# Shaping a minibinder against a NusG family protein

The starting design is a 63-residue minibinder that lays its first helix against a largely hydrophobic patch, while its first strand pairs with a strand of the target. That target is a transcription termination/antitermination NusG family protein from Erwiniaceae. All structures and binding effects here are model predictions, not experimental findings.

Target sequence: LHCQIIRAEIPDVCEQRPLCWQVATHRRRKMGEILSLVGGAVKCWYLLYCKSGFKNTIRRLNELGVEVYQPTMVKVQLRTDCHSVRLKEKPLFNNYLFLSFDVNQLHTTTICQIPGAIGFVRFGSEPCVVSPDVISAIECAKAKALNNDDGSVDCINVHPALILKIQDIVKLRSSDERMAEFTKLLSFIRE

Starting binder: SPAERARRMILQAAQILFQMLGAEEADLDYNPNDPNVATFRTRSGEYVLRFVDGRVRIQRRPQ

A model of the two together, with the target as the first chain:
């Protein structure tokens, strides 16, 4: 096996439709017609706050047909013997899961009845919707962080400013700080 | 320093390998006598990482 320089393509991880990001009533009717023609559900990404140890919660979500995304990062721990490094996979956002589902077919309250599911992140009374571009930017920012300036990661169809903002978030040491800055970013994008 | 660069490059490659393998944990042990060599251990296998000519070579040890 030889040294590998990984080039990542950012897949379209969500079939997000404009309706999920709109509040205008006239666009709502237009999207209902589009859904009829395509014959598909309108899935959006949401953020769920969970208790620790949510492997059972994820299994229950998958059984309901919910797609679950938990972005991770590599935590590097120096060992006391000075010649060893321990690598561990850790969540980027502790206690949070990204969920993709159609809120018209599966209500958020049903999900919150799952043991370990506490509640959805909301802006006011509405659940926060995460655009597919943000999901792609998270994966792009992670890949760029691993490759550290070598230019081997190209992120097609993701706004560079969004990638840069998420890269700054990923560099924050505390998961609470990362989530706080991430929700500020989501609020800004919504405007 | 050359040794510091080698250790940094090896660590970067180890992080990439860690993610490619889908590993939950791994140990990276640098060779104390050769900064250009380290052993990367997971539950599923063991790899030798060598920094040669500005690149990191990854070789899986036979089981």
């Amino acid at each position: 096996l030889h040294c590998q320089i990984i080039r990542a393509e950012i897949p379209d991880v969500c079939e997000q439709r404009p309706l999920c990001w709109q509040v205008a009533t006239h666009r709502r009717r237009k999207m209902g017609e589009i859904l009829s023609l395509v014959g598909g559900a309108v899935k959006c990404w949401y953020l769920l706050y969970c208790k620790s140890g949510f492997k059972n919660t994820i299994r229950r979500l998958n059984e309901l047909g919910v797609e679950v995304y938990q972005p991770t990062m590599v935590k590097v721990q120096l060992r006391t013997d000075c010649h060893s490094v321990r690598l561990k996979e850790k969540p980027l956002f502790n206690n949070y899961l990204f969920l993709s589902f159609d809120v018209n077919q599966l209500h958020t309250t049903t999900i919150c009845q799952i043991p370990g599911a506490i509640g959805f992140v909301r802006f006011g009374s509405e659940p926060c919707v995460v655009s597919p571009d943000v999901i792609s930017a998270i994966e792009c920012a992670k890949a760029k962080a691993l490759n550290n300036d070598d230019g081997s990661v190209d992120c097609i169809n993701v706004h560079p400013a969004l990638i840069l903002k998420i890269q700054d978030i990923v560099k924050l040491r505390s998961s609470d700080e990362r989530m706080a800055e991430f929700t500020k970013l989501l609020s800004f994008i919504r405007e | 320093s050359p040794a510091e660069r080698a250790r940094r490059m090896i660590l970067q490659a180890a992080q990439i390998l860690f993610q490619m393998l889908g590993a939950e944990e791994a140990d990276l042990d640098y060779n104390p006598n050769d900064p250009n060599v380290a052993t990367f251990r997971t539950r599923s296998g063991e790899y030798v990482l060598r920094f040669v000519d500005g690149r990191v070579r990854i070789q899986r040890r036979p089981q």

The helix covers target I6, V74, V76, L87 and L146. Binder E24, A26, L28 and Y30 form backbone hydrogen bonds with target E89, L87, V85 and H83, respectively. Mutations always refer to the binder, and each round is compared with the parent sequence, the best design up to that point.

## The face of helix 1

Round 1 makes Q15M/R55I. Helical Q15 rests on target V76 and L146, while R55 in strand 4 has no lasting contact. Is this a better, worse or equivalent binder? Better, the model predicts, and it becomes the parent sequence. The pose shifts, M15 additionally reaches target V74 and L87, I55 grazes target R7, and binder I58 meets target A8. Flexible, nonpolar methionine plausibly suits this hydrophobic patch, though the mutations are not tested separately.

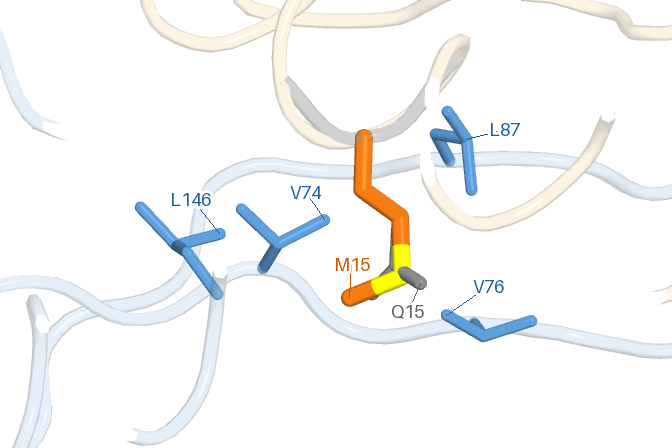
Q15M beside target V74, V76, L87 and L146, with the old binder overlaid on the new pose (old side chain gray, new orange, target blue). Dashes in these pictures mark polar contacts in a single prediction; the description keeps to bonds found in a majority of the models.

Round 2 tries R7K/L11F/Q12H, all in helix 1. Binder R7 hydrogen-bonds to the backbone of target C82, L11 lies against target V76, and Q12 touches target I6 and hydrogen-bonds to N148. Is binding predicted to improve? No, it worsens. F11 keeps V76, but K7 loses its contact and H12 only brushes the target. The shifted binder also loses the M15–V76 and I58–A8 contacts, so lost hydrogen bonds and looser packing may both contribute.

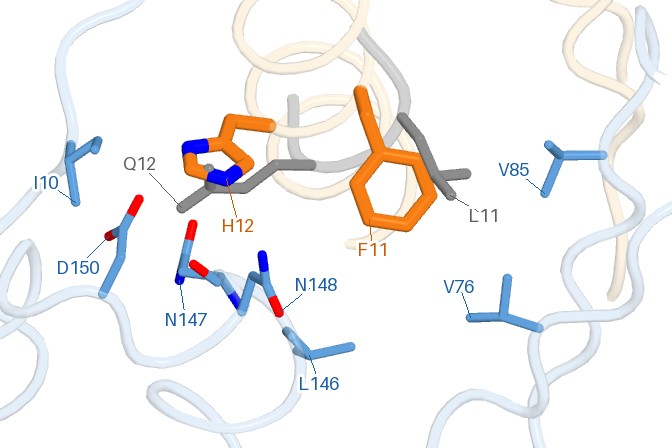
Q12H and L11F near target I10, V76, N147 and N148.

## Position 19 and the strands

Round 3 introduces Q19M/Y30S/R57Y. Helical Q19 contacts target L146, Y30 in strand 1 both packs against and pairs with target H83, and R57 in strand 4 skims target R7 and E9. Is this a stronger or weaker candidate? Weaker, by prediction. M19 adds target V74, but Y57 makes no stable contact, and S30 trades ring packing for another hydrogen bond to H83. Losing the aromatic surface may outweigh those gains.

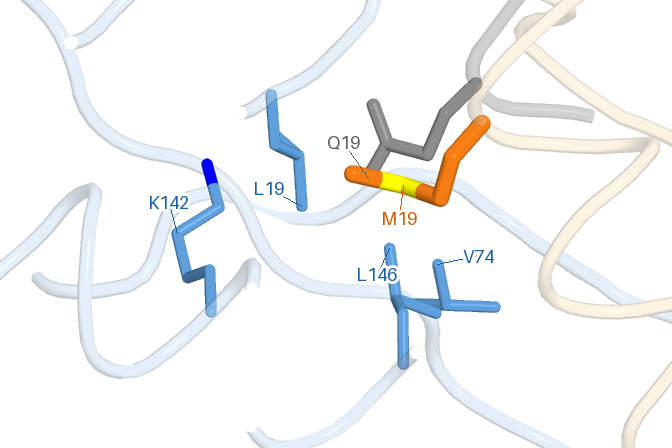
Q19M near target V74 and L146.

Round 4 makes Q19N/A26K/F40Y. Q19 lies on target L146, A26 pairs with target L87, and F40 in strand 2 lightly touches that leucine. Would binding stay the same? No, it is predicted to fall sharply, and the model cannot place the binder reliably. A long, charged lysine might disturb the strand pairing, but the cause is unresolved.

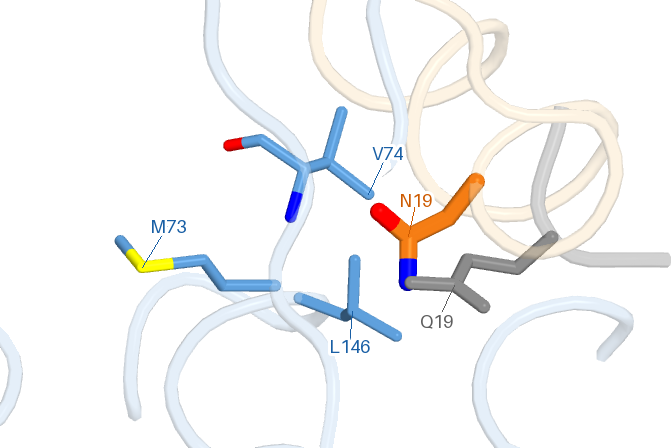
Q19N near target M73, V74 and L146, with the variant overlaid on the earlier pose.

## Helix 1 and its surroundings

Round 5 tests R8I/Q12W. R8 has no persistent contact, while Q12 meets target I6 and N148. Better, worse or equivalent? The prediction is worse. I8 stays unengaged, while W12 covers target L146, N147 and N148 and hydrogen-bonds to the L146 backbone. However, the M15–L87 and I58–A8 contacts disappear, so accommodating the bulky ring may cost packing elsewhere.

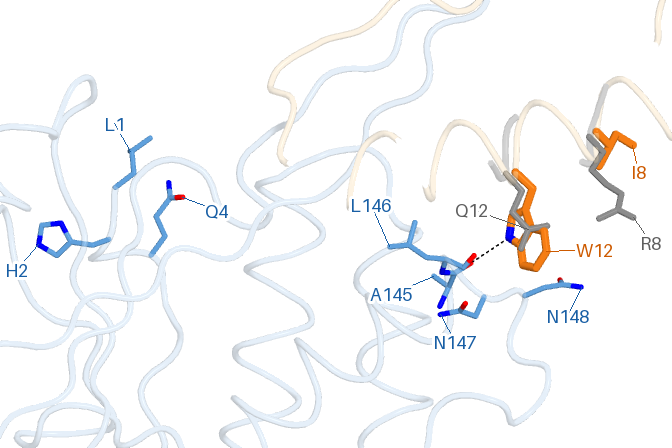
Q12W and R8I near target L146, N147 and N148.

Round 6 combines M15Q/F18L/D29H. M15 sits in the hydrophobic patch, helical F18 contacts target V74, L87, K88 and E89, and D29 in strand 1 hydrogen-bonds to target S84. Does the binder do better? No, predicted binding is about the same, and the parent sequence stays. In a shifted pose, Q15 loses L87, L18 loses E89, I58 leaves target A8, and H29 packs against S84. Leucine seems able to cover most of phenylalanine's site, although opposing effects could be cancelling.

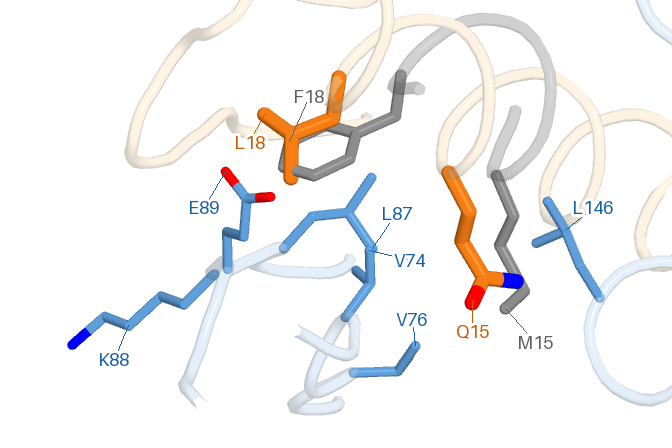
M15Q and F18L among target V74, V76, L87, K88, E89 and L146.

Round 7 makes Q12V/M15Q, replacing the residue against target I6 and N148 and the methionine against target V74, V76, L87 and L146. Stronger or weaker? Weaker, the model suggests. The binder moves, V12 has no lasting contact, Q15 retains only V76, and I58 leaves target A8. Valine may be too short to support this part of the helix.

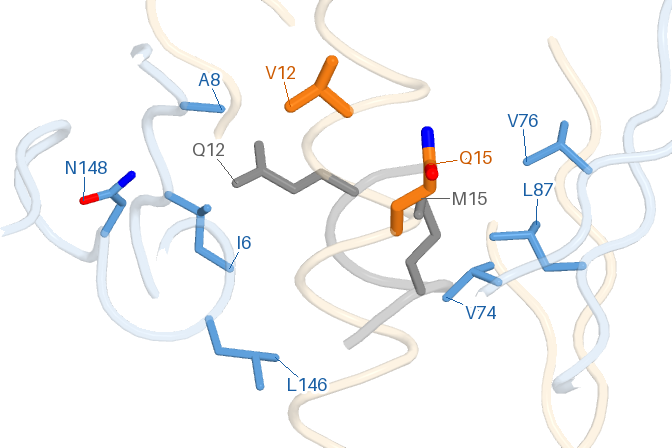
M15Q and Q12V near target I6, V76, L146 and N148.

Round 8 tries R5A/F18P. R5 makes no regular contact, while F18 lies against target V74 and L87 through E89. Would binding be unchanged? No, a large decrease is predicted, with no dependable pose. Proline is the likelier cause, since it lacks the backbone NH that a helix needs and offers less packing surface.

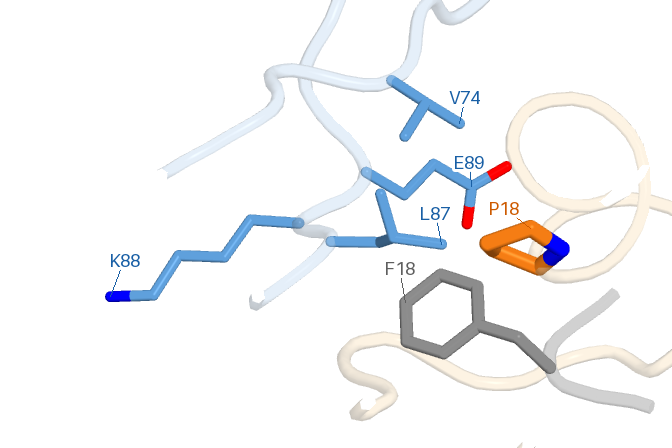
F18P beside target V74, L87, K88 and E89.

Round 9 introduces Q12E/Y30R/R57Y. Q12 meets target I6 and N148, Y30 lies along target H83, and R57 just reaches target R7 and E9. Better, worse or equivalent? Far worse, by prediction, and the binder's placement is uncertain. Charge near hydrophobic I6 or loss of the ring at H83 could be responsible.

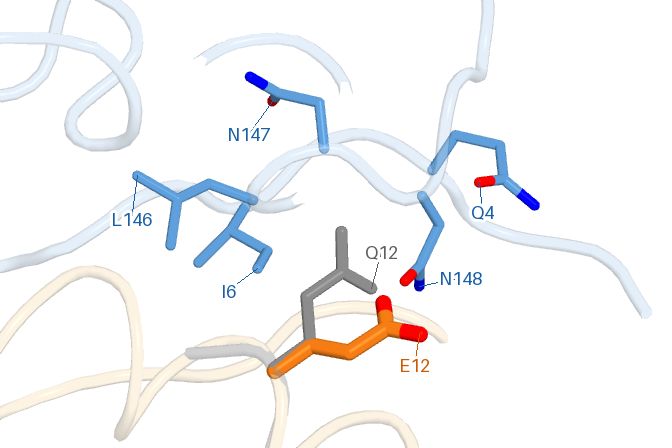
Q12E near target I6, L146 and N148, with the variant overlaid on the earlier pose.

Round 10 makes Q12F/I16R/F18L. Q12 contacts target I6 and N148, helical I16 also touches I6, and F18 covers target V74 and L87 through E89. Does binding improve? Yes, it is predicted to be far better, and this becomes the parent sequence.

The pose shifts, placing F12 on target L146, N147 and N148. R16 packs against L146 and hydrogen-bonds to its backbone and to N147, while L18 keeps the old partners. Ring packing and arginine's hydrogen-bond donors plausibly suit this partly polar helix end. They may offset R16's proximity to positive target R7, the lost I58–A8 contact and the lost salt bridge from binder E25 to target R86. No single mutation can be credited, especially as W12 reached the same residues in a variant that fared worse.

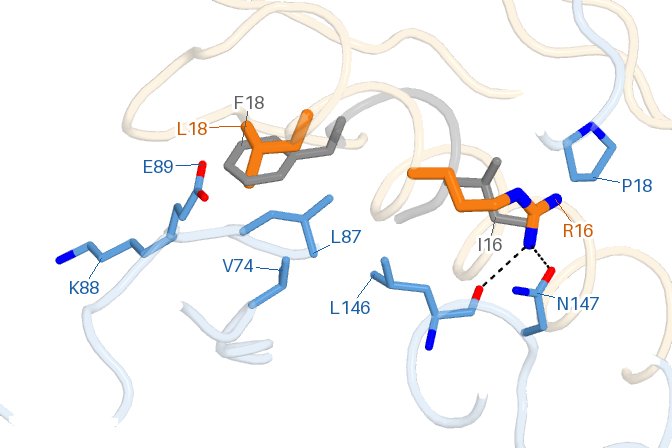
F18L and I16R near target V74, L87, E89, L146 and N147.

## Strand 1 and its neighbours

Round 11 tests E25P/L28V in strand 1. E25 rests on target K88, and L28 pairs with target V85. Stronger or weaker? Weaker, it appears from the model. P25 keeps K88 and V28 adds packing against target V85 and L87, but the binder shifts and E24 loses its backbone bond to target E89. Proline may distort that end of the pairing, and it also removes a negative charge beside basic residues.

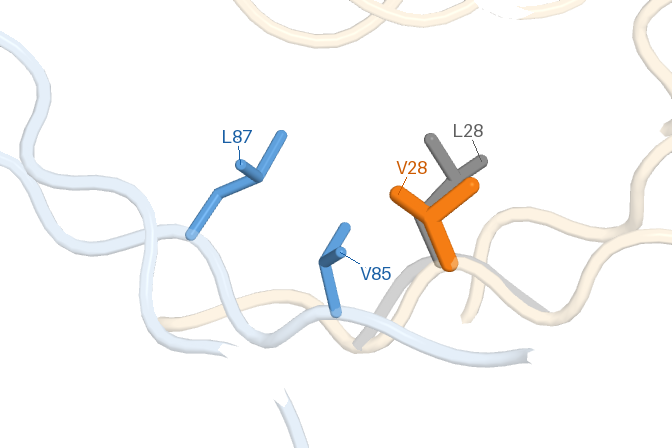
L28V beside target V85 and L87.

Round 12 makes D27Q/F40K. D27 forms salt bridges with target R79 and R86, while F40 grazes target L87. Would binding hold steady? No, it is expected to drop steeply, and no trustworthy pose emerges. Neutral glutamine cannot form those salt bridges, and lysine may destabilize the binder's hydrophobic packing.

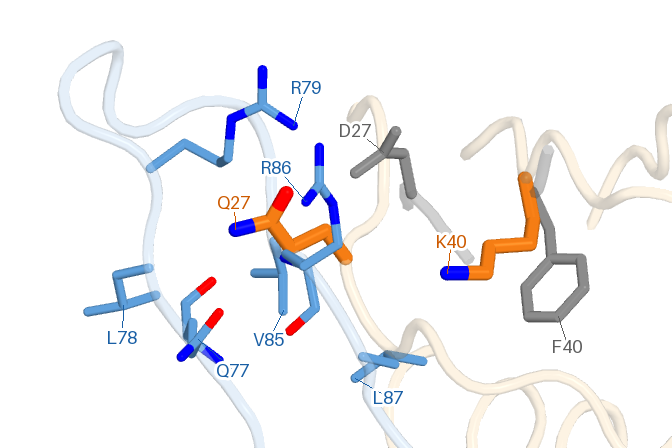
D27Q and F40K near target R79, R86 and L87, with the variant overlaid on the earlier pose.

Round 13 tries E25R/Y30H/I55L. E25 touches target K88, Y30 lies on target H83, and I55 has no consistent contact. Better, worse or equivalent? Much worse, the model predicts, without settling on a pose. Arginine could be repelled by target R86 and K88, and the smaller ring at 30 may contribute.

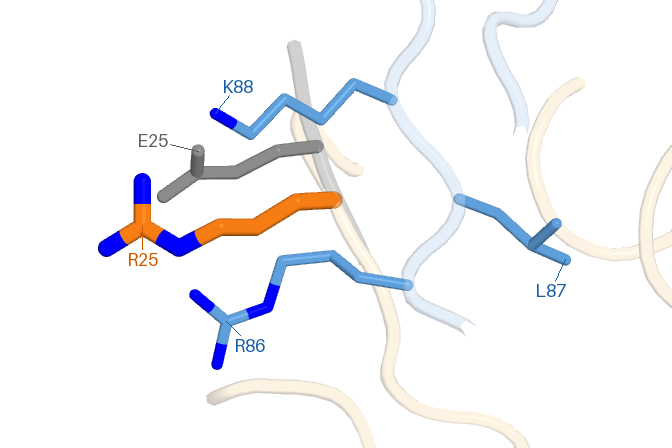
E25R beside target R86, L87 and K88.

Round 14 introduces A14E/L28K/P32R. Helical A14 lightly contacts target L87, L28 pairs with target V85, and loop residue P32 brushes target H83. Is predicted binding better? No, it is far worse, with no reliable placement. Positions 14 and 28 lie near hydrophobic target side chains, where burying charges would probably be costly.

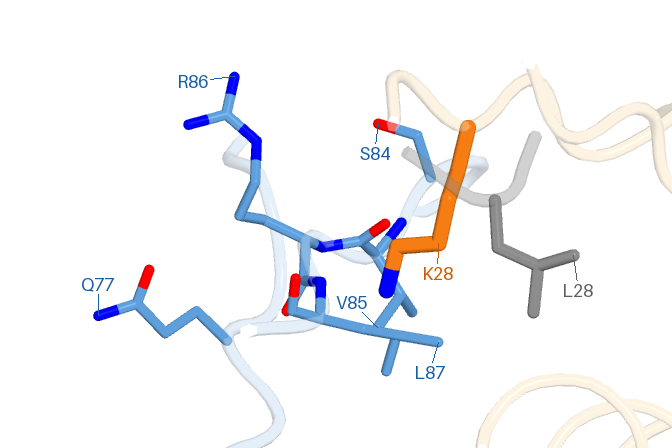
L28K near target V85 and L87, with the variant overlaid on the earlier pose.

Round 15 makes R8Y/D29Q/I55T. In this parent sequence, R8 rests on target N148, D29 rests on target S84, and I55 is unengaged. Stronger or weaker? Much weaker, by prediction. Y8 keeps its packing and hydrogen-bonds to N148, Q29 bonds to the target H83 backbone, and T55 stays unengaged. The pose shifts and M15 loses target L87, but these contacts do not explain so large a decline.

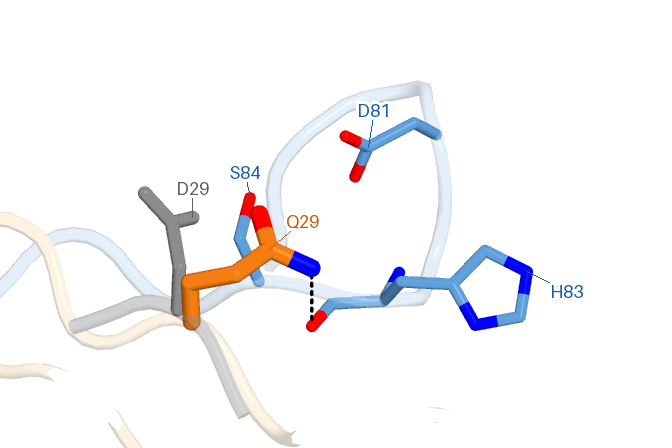
D29Q near target D81, H83 and S84.

## What the target wants

The best design comes from round 10. It carries Q12F/Q15M/I16R/F18L/R55I and has a confidently modelled interface, with predicted binding far better than at the start.

Final binder: SPAERARRMILFAAMRLLQMLGAEEADLDYNPNDPNVATFRTRSGEYVLRFVDGIVRIQRRPQ

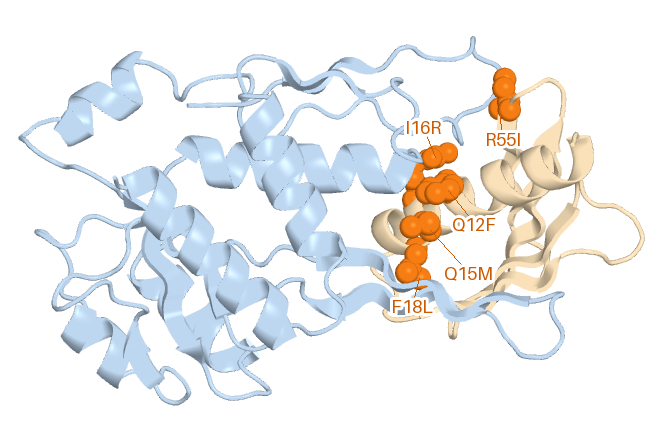
The final complex, with the target pale blue, the binder pale orange and side chains that differ from the start as orange spheres.

On the helix, the predictions favor nonpolar side chains at binder positions 11, 15 and 18, covering target V74, V76, L87 and L146. They favor F12 together with R16 against target L146 through N148, and retain Q19, which hydrogen-bonds to target E89.

On the strand, they favor unbroken backbone pairing from binder 24 to 30, acidic side chains at 25 and 27 near target R79, R86 and K88, a hydrophobic residue at 28, and tyrosine at 30 against target H83.

They disfavor proline in the helix or paired strand, positive charge facing the target's basic strand residues, and new charges at binder 14, 28 or 40. Because every round combines mutations, these preferences are inferences from the combinations tried.